The target is a BLUF domain-containing protein from Brevundimonas sp.

Target sequence: MLERLVYVSTAARRQDLAGQAAAIAEEARTRNLEKGIGGALVAHDGHFVQALEGERPGLDQLLKRLEDDPRHYDLVLVDRWRVEERLFAGWAMAGVAMDAATRAGLDALIADRTLDPRPLVETLRGRAVPMSGTATYSAAAE

Starting binder: MSEEAKEELKHIFLSAFNLKKKGIVPPPKQEKKRKDHIKDIMKELNVSEEEVLELYLEVLEEYQ

A model of the two together, with the target as the first chain:
Amino acid sequence: MLERLVYVSTAARRQDLAGQAAAIAEEARTRNLEKGIGGALVAHDGHFVQALEGERPGLDQLLKRLEDDPRHYDLVLVDRWRVEERLFAGWAMAGVAMDAATRAGLDALIADRTLDPRPLVETLRGRAVPMSGTATYSAAAE
Amino acid sequence: MSEEAKEELKHIFLSAFNLKKKGIVPPPKQEKKRKDHIKDIMKELNVSEEEVLELYLEVLEEYQ
């Protein structure tokens, strides 16, 4: 059964948030490929937002790794739901090219992690870009 | 304390206050990670418990 979920967490350090996101995404990409997981990771306003999709067992294993990762805390599952088709097919872990609409959606979800995340996930997919091993896409700074 | 320490600690407090305002209680493991991270900041940036408490109360008052 294919599922999609959204996590929001608080970055442990504010320095070089884009670089931290790139490092997390690079590590996640290999594991995501092996587990058939796709998604996007964005860093914004001292927080990490992840949209992830895949089969439940792989997602559960990924959640356990995220819970133990010292680079963030207060990891909160915003929502988790069943889906019929992948949104991030071909993206083991996408970056996000920031624009005004994306920033507004991220601001809202970070301020209130009870909001419906589905509109934001669609926006993130529309702004998906390759994630580099460096902070070359400092899109969060726009 | 340094400006770096203030920025790091205020970030932690404000983020946690937003969760509480919305009635979100992070799992116990996540709350422990936050507390441990505060301790790490205190050691790394040479901040006392008294300074942490003072800043916490200041940020809380401004938040409300």

Every structure and binding outcome here was predicted by computation, and none was measured.

The first step was I12V, in the binder's first helix, where isoleucine lay against target Y73. Predicted binding was essentially unchanged, and the starting design remained the incumbent. Valine only grazed the ring, so the extra carbon apparently mattered little.

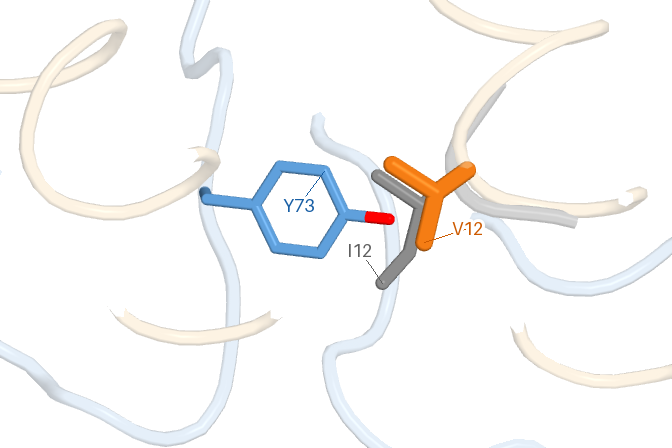
I12V beside target Y73, with the old side chain gray, the new one orange and target residues blue. Here and below, any dashes link polar atoms that lie close in one sampled model; the description keeps to bonds found in a majority of the models.

Next came L19E and P26H. The first-helix leucine had touched target D74 and R113, and the loop proline target D74. The modelled interface deteriorated. Glutamate paired with target R113 and histidine kept the proline's contact, but binder H11 lost hydrogen bonds, which the new salt bridge perhaps could not offset.

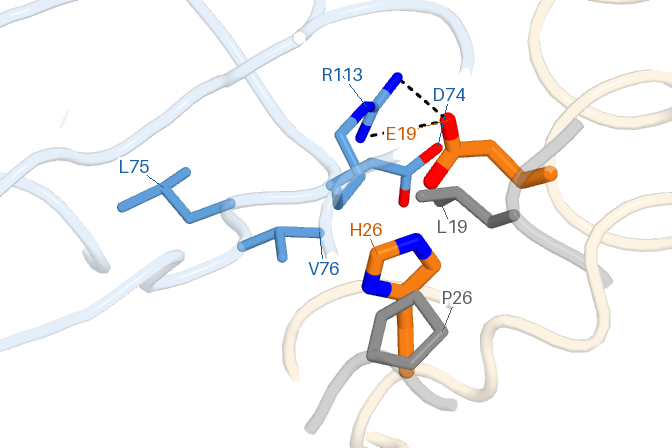
L19E and P26H with target D74, L75, V76 and R113.

L19R then came with K29E, Q30M and R34K in the second helix. Binder K29 and R34 had formed salt bridges with target D68 and D74 respectively, while Q30 hydrogen-bonded to the target's backbone at E67, D74 and L75. Predicted binding weakened sharply, leaving no reliable placement. Reversing a charge and removing a hydrogen-bonding amide were both plausible causes.

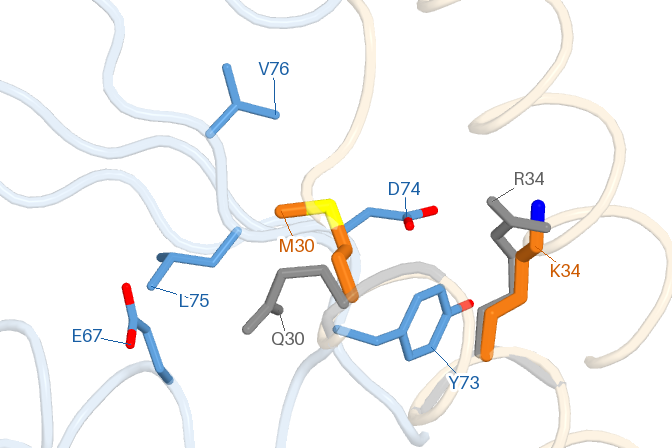
Q30M and R34K, laid onto the earlier pose, near target E67, Y73, D74 and L75.

The following step combined H11Y and E44D. The histidine had nestled among target T10, R14 and G46, hydrogen-bonding to R14 and the A11 and G46 backbone; the glutamate had no stable partner. The modelled interface worsened. Tyrosine kept the backbone bonds but lost the bond to target R14 and the packing on T10 and G46, suggesting a poorer fit for the larger ring.

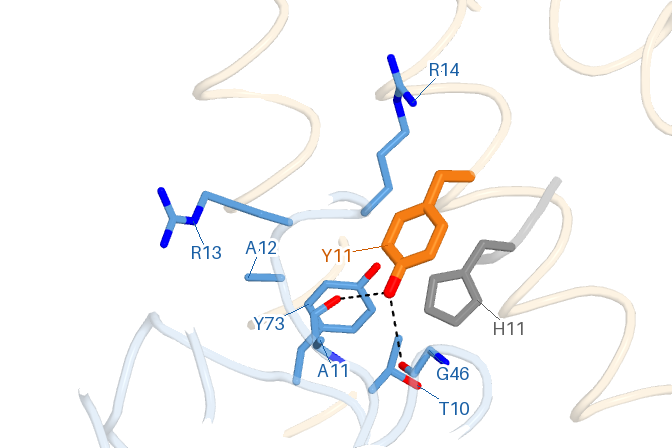
H11Y among target T10, A11, R13, R14 and G46.

I24E and H37V followed. The loop isoleucine had rested on target V76, R113 and T114, while the second-helix histidine touched target A12 and Y73 and bonded to A12's backbone. Predicted binding fell steeply, and the binder could not be placed with confidence. A charge beside target V76 may have been costly, though either edit could have been responsible.

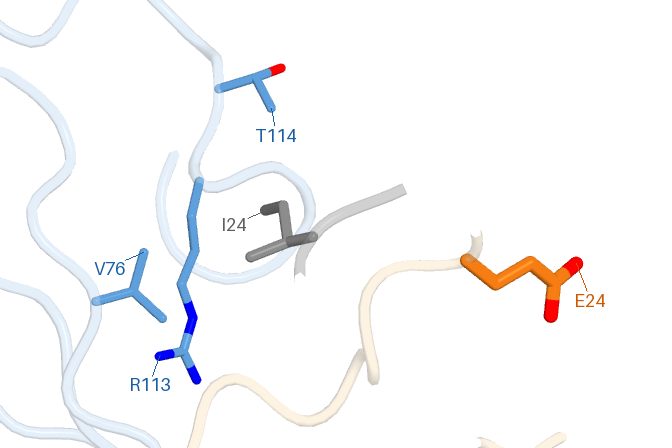
I24E, laid onto the earlier pose, with target V76, R113 and T114.

I24V shortened that same isoleucine on its own. This was predicted to strengthen binding, and the variant became the incumbent. Valine touched only target V76. A compact nonpolar group may have suited the loop, but the contacts did not explain the gain.

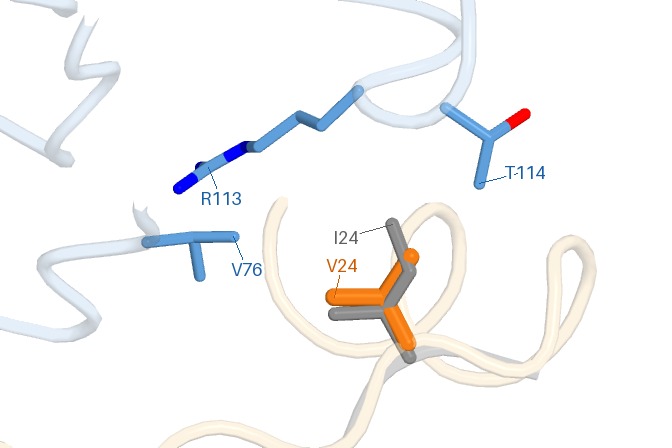
I24V with target V76, R113 and T114.

The next step brought I12E, S15T, N18H and K29E. Binder S15 had hydrogen-bonded to target T10 and H47, and N18 had brushed target A111; I12 met target Y73, and K29 target D68. The modelled interface deteriorated badly, with no trustworthy arrangement. Acids facing an aromatic ring and an aspartate were suspects, though neither was isolated.

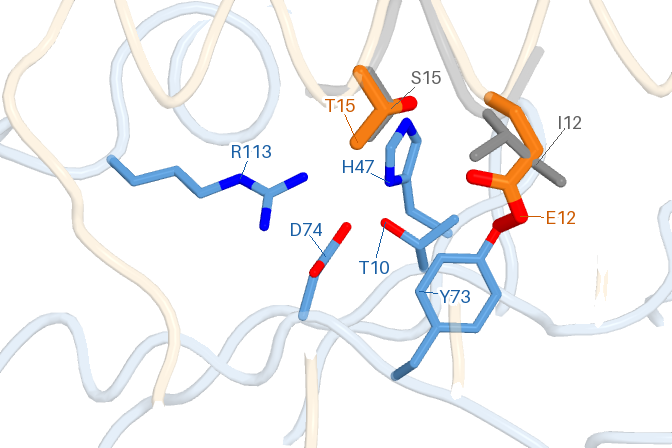
S15T and I12E near target T10, H47, Y73 and D74.

H37F replaced the histidine that bonded to target A12's backbone. Predicted binding became much weaker. Phenylalanine touched target A12, R13 and Y73 but could not make that bond, and binder S15 lost its bond to target T10. A bulky, wholly nonpolar ring seemed ill suited here.

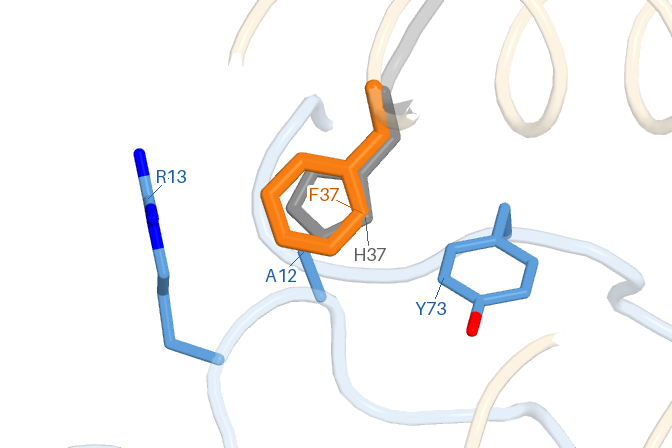
H37F with target A12, R13 and Y73.

Then came E7D, S15E, L19F and Q30E. Binder E7 had only skimmed target R14, whereas S15 and Q30 made hydrogen bonds and L19 leaned on target D74 and R113. Predicted binding dropped heavily, and no dependable complex emerged. One possible reason was that glutamate, unlike serine or glutamine, cannot normally donate a hydrogen bond.

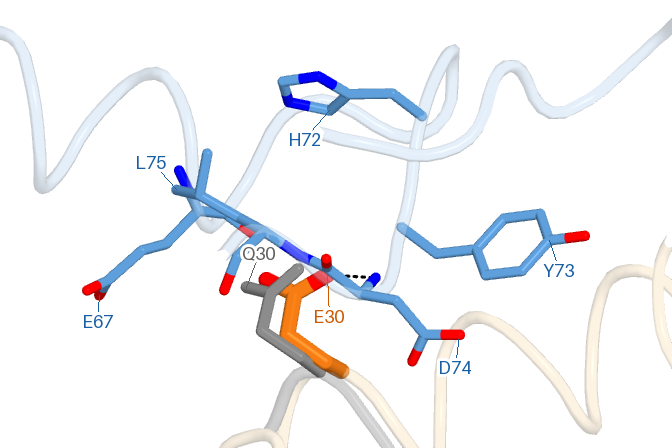
Q30E near target E67, D74 and L75.

I12V returned with R34H. Both old residues had touched target Y73, and the arginine also paired with target D74. The modelled interface deteriorated severely, leaving the binder's position uncertain. Since I12V had earlier been harmless, the likelier cause was histidine, too short and too weakly charged to replace arginine.

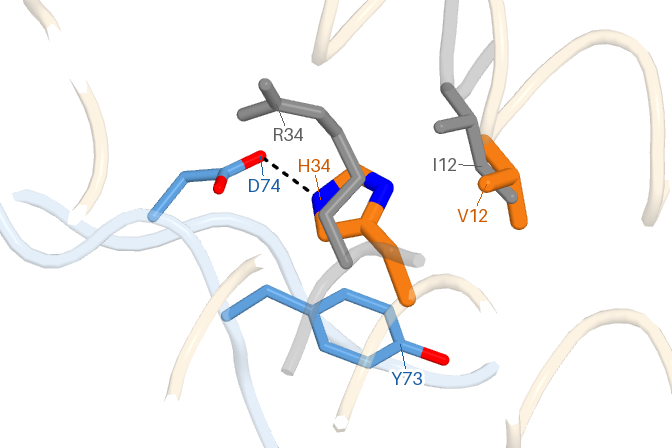
R34H and I12V with target Y73 and D74.

Another step paired I12V with H37T, again altering residues that touched target Y73, the histidine also holding A12. The modelled interface improved, and both edits entered the incumbent. Threonine kept the packing without the backbone bond, valine sat against the tyrosine, and binder E7 and E8 gained salt bridges to target R14 and R13 respectively. Smaller side chains may have let the helices settle differently.

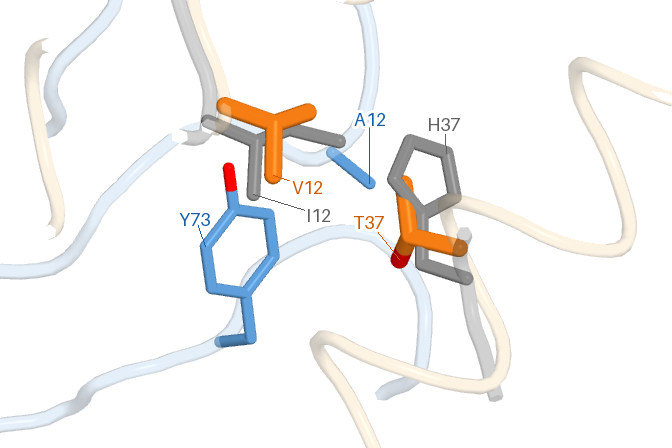
H37T and I12V with target A12 and Y73.

L19F and K33M came next. The leucine had touched target D74 and R113; the second-helix lysine had lain along target Y73, bonding to the backbone of E67, D69 and H72. The pair was predicted to weaken binding greatly. Phenylalanine traded target R113 for V76, and methionine touched target D68 and D69 without hydrogen bonds. Losing an amine that served those backbone oxygens probably contributed.

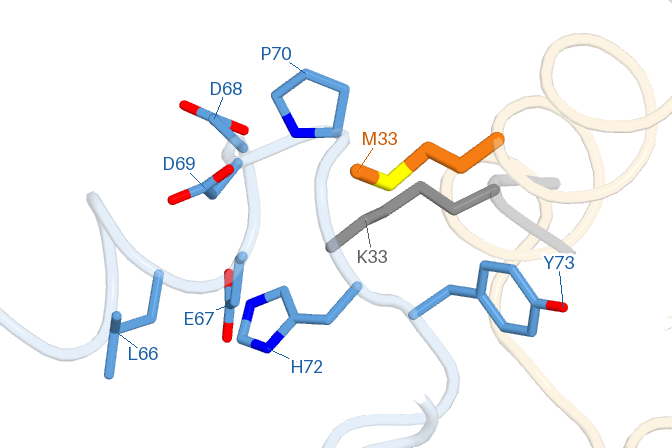
K33M near target E67, D68, D69, H72 and Y73.

A16Y and T37V changed a first-helix alanine with no regular partner and the threonine against target A12 and Y73. Predicted binding weakened. Tyrosine scarcely reached target D74, valine kept threonine's contacts, and binder K29 slipped off target E67. The contacts left the cause unclear.

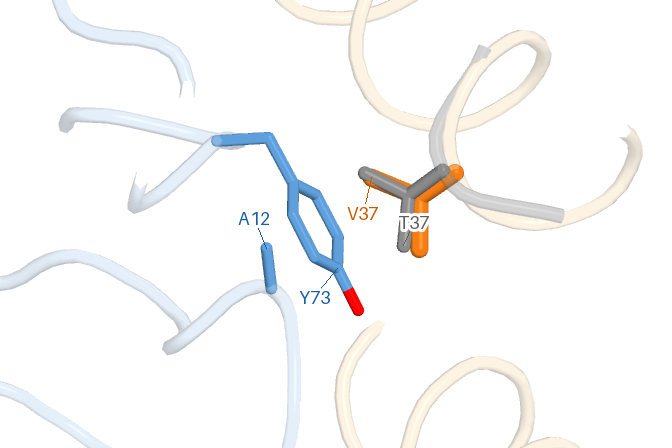
T37V with target A12 and Y73.

E8F, K29F, E44N and L45K were tried together. Binder E8 and E44 had paired with target R13, which L45 brushed; E8 also bonded to the target's R14 and Q15 backbone, and K29 paired with target D68. The modelled interface suffered greatly, with no credible binding position. Removing those complementary charges offered a likely explanation.

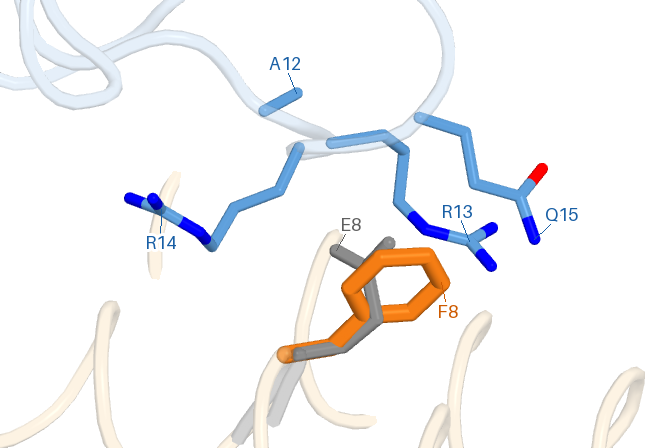
E8F, laid onto the earlier pose, near target R13, R14 and Q15.

K6R, E7D, P26V and E44D followed. The lysine had no lasting contact, the proline touched target D74, and E7 and E44 paired with target R14 and R13 respectively. The combination was predicted to strengthen binding and became the incumbent. Binder D44 kept its salt bridge, D7 and V26 made only glancing contacts, and R6 made no steady ones. Binder S15 switched a hydrogen bond from target H47 to D74, but no single edit could be credited.

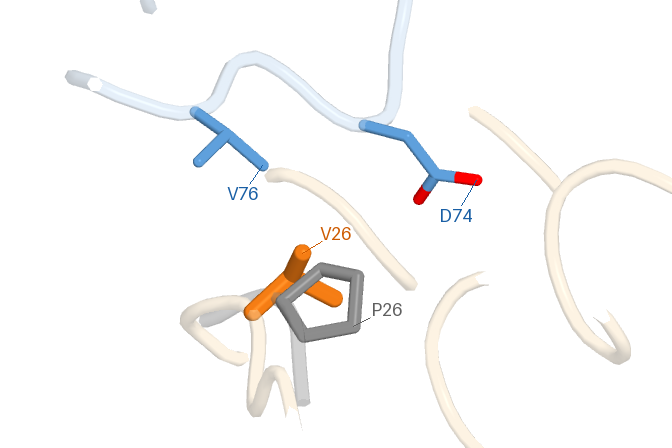
P26V with target D74 and V76.

E8D and L19D altered the glutamate holding target R13 and R14 and the leucine against target D74 and R113. The modelled interface deteriorated. Binder D8 kept the salt bridge and backbone bond, but D19 lost steady contact and H11 lost its hold on target T10 and G46. A short acid probably made a poor substitute for leucine beside the target's aspartate.

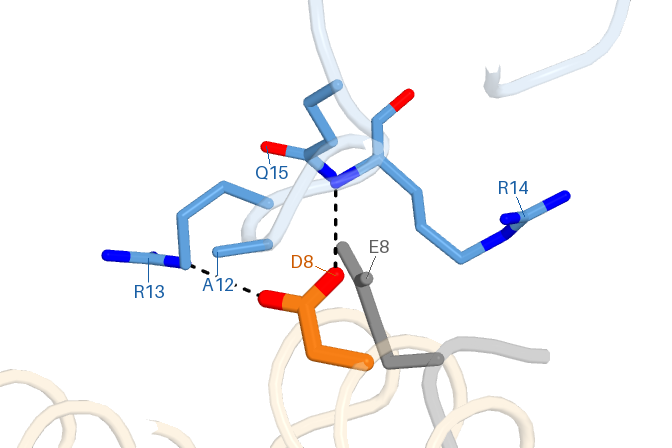
E8D with target R13, R14 and Q15.

I41A trimmed a second-helix isoleucine that lay against target R13. Predicted binding weakened dramatically. Alanine hardly reached the arginine, and binder E8 lost its salt bridge to it, suggesting that isoleucine had held the arginine in position.

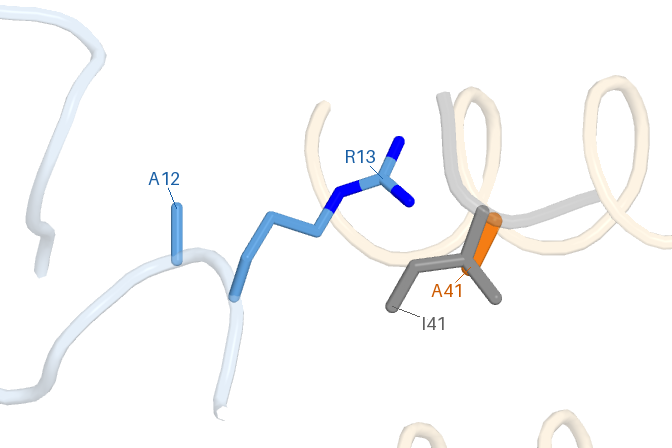
I41A with target A12 and R13.

The best design overall carried K6R, E7D, I12V, I24V, P26V, H37T and E44D. Its interface was confidently modelled, and its predicted binding was far stronger than at the start.

Final binder: MSEEARDELKHVFLSAFNLKKKGVVVPPKQEKKRKDTIKDIMKDLNVSEEEVLELYLEVLEEYQ

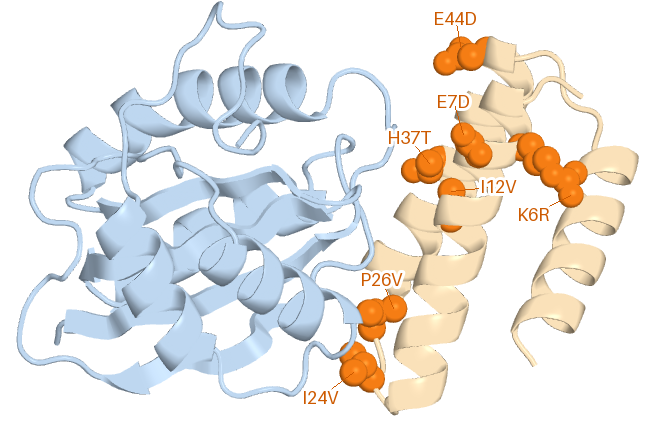
The final complex, with the target pale blue, the binder pale orange and side chains that differ from the start as orange spheres.

For this target, the predictions favored acids at binder positions 8 and 44 around target R13, with nonpolar bulk at 41 supporting that arginine. Toward the target's stretch from E67 to L75, they favored positive charges and hydrogen-bond donors: binder K29, Q30, K33 and R34. Near target T10 they favored keeping binder H11 and S15, and against target D74 and R113, binder L19. These preferences rested largely on combined edits and were therefore tentative.

Compact side chains suited the remaining packing sites: valine at binder 24 against target V76, and valine at 12 with threonine at 37 against target Y73. The clearest things to avoid were phenylalanine at 37 and alanine at 41. Designs that put acids at binder 19, 24, 29 or 30, or gave up the charge at 33 or 34, also fared worse in the predictions.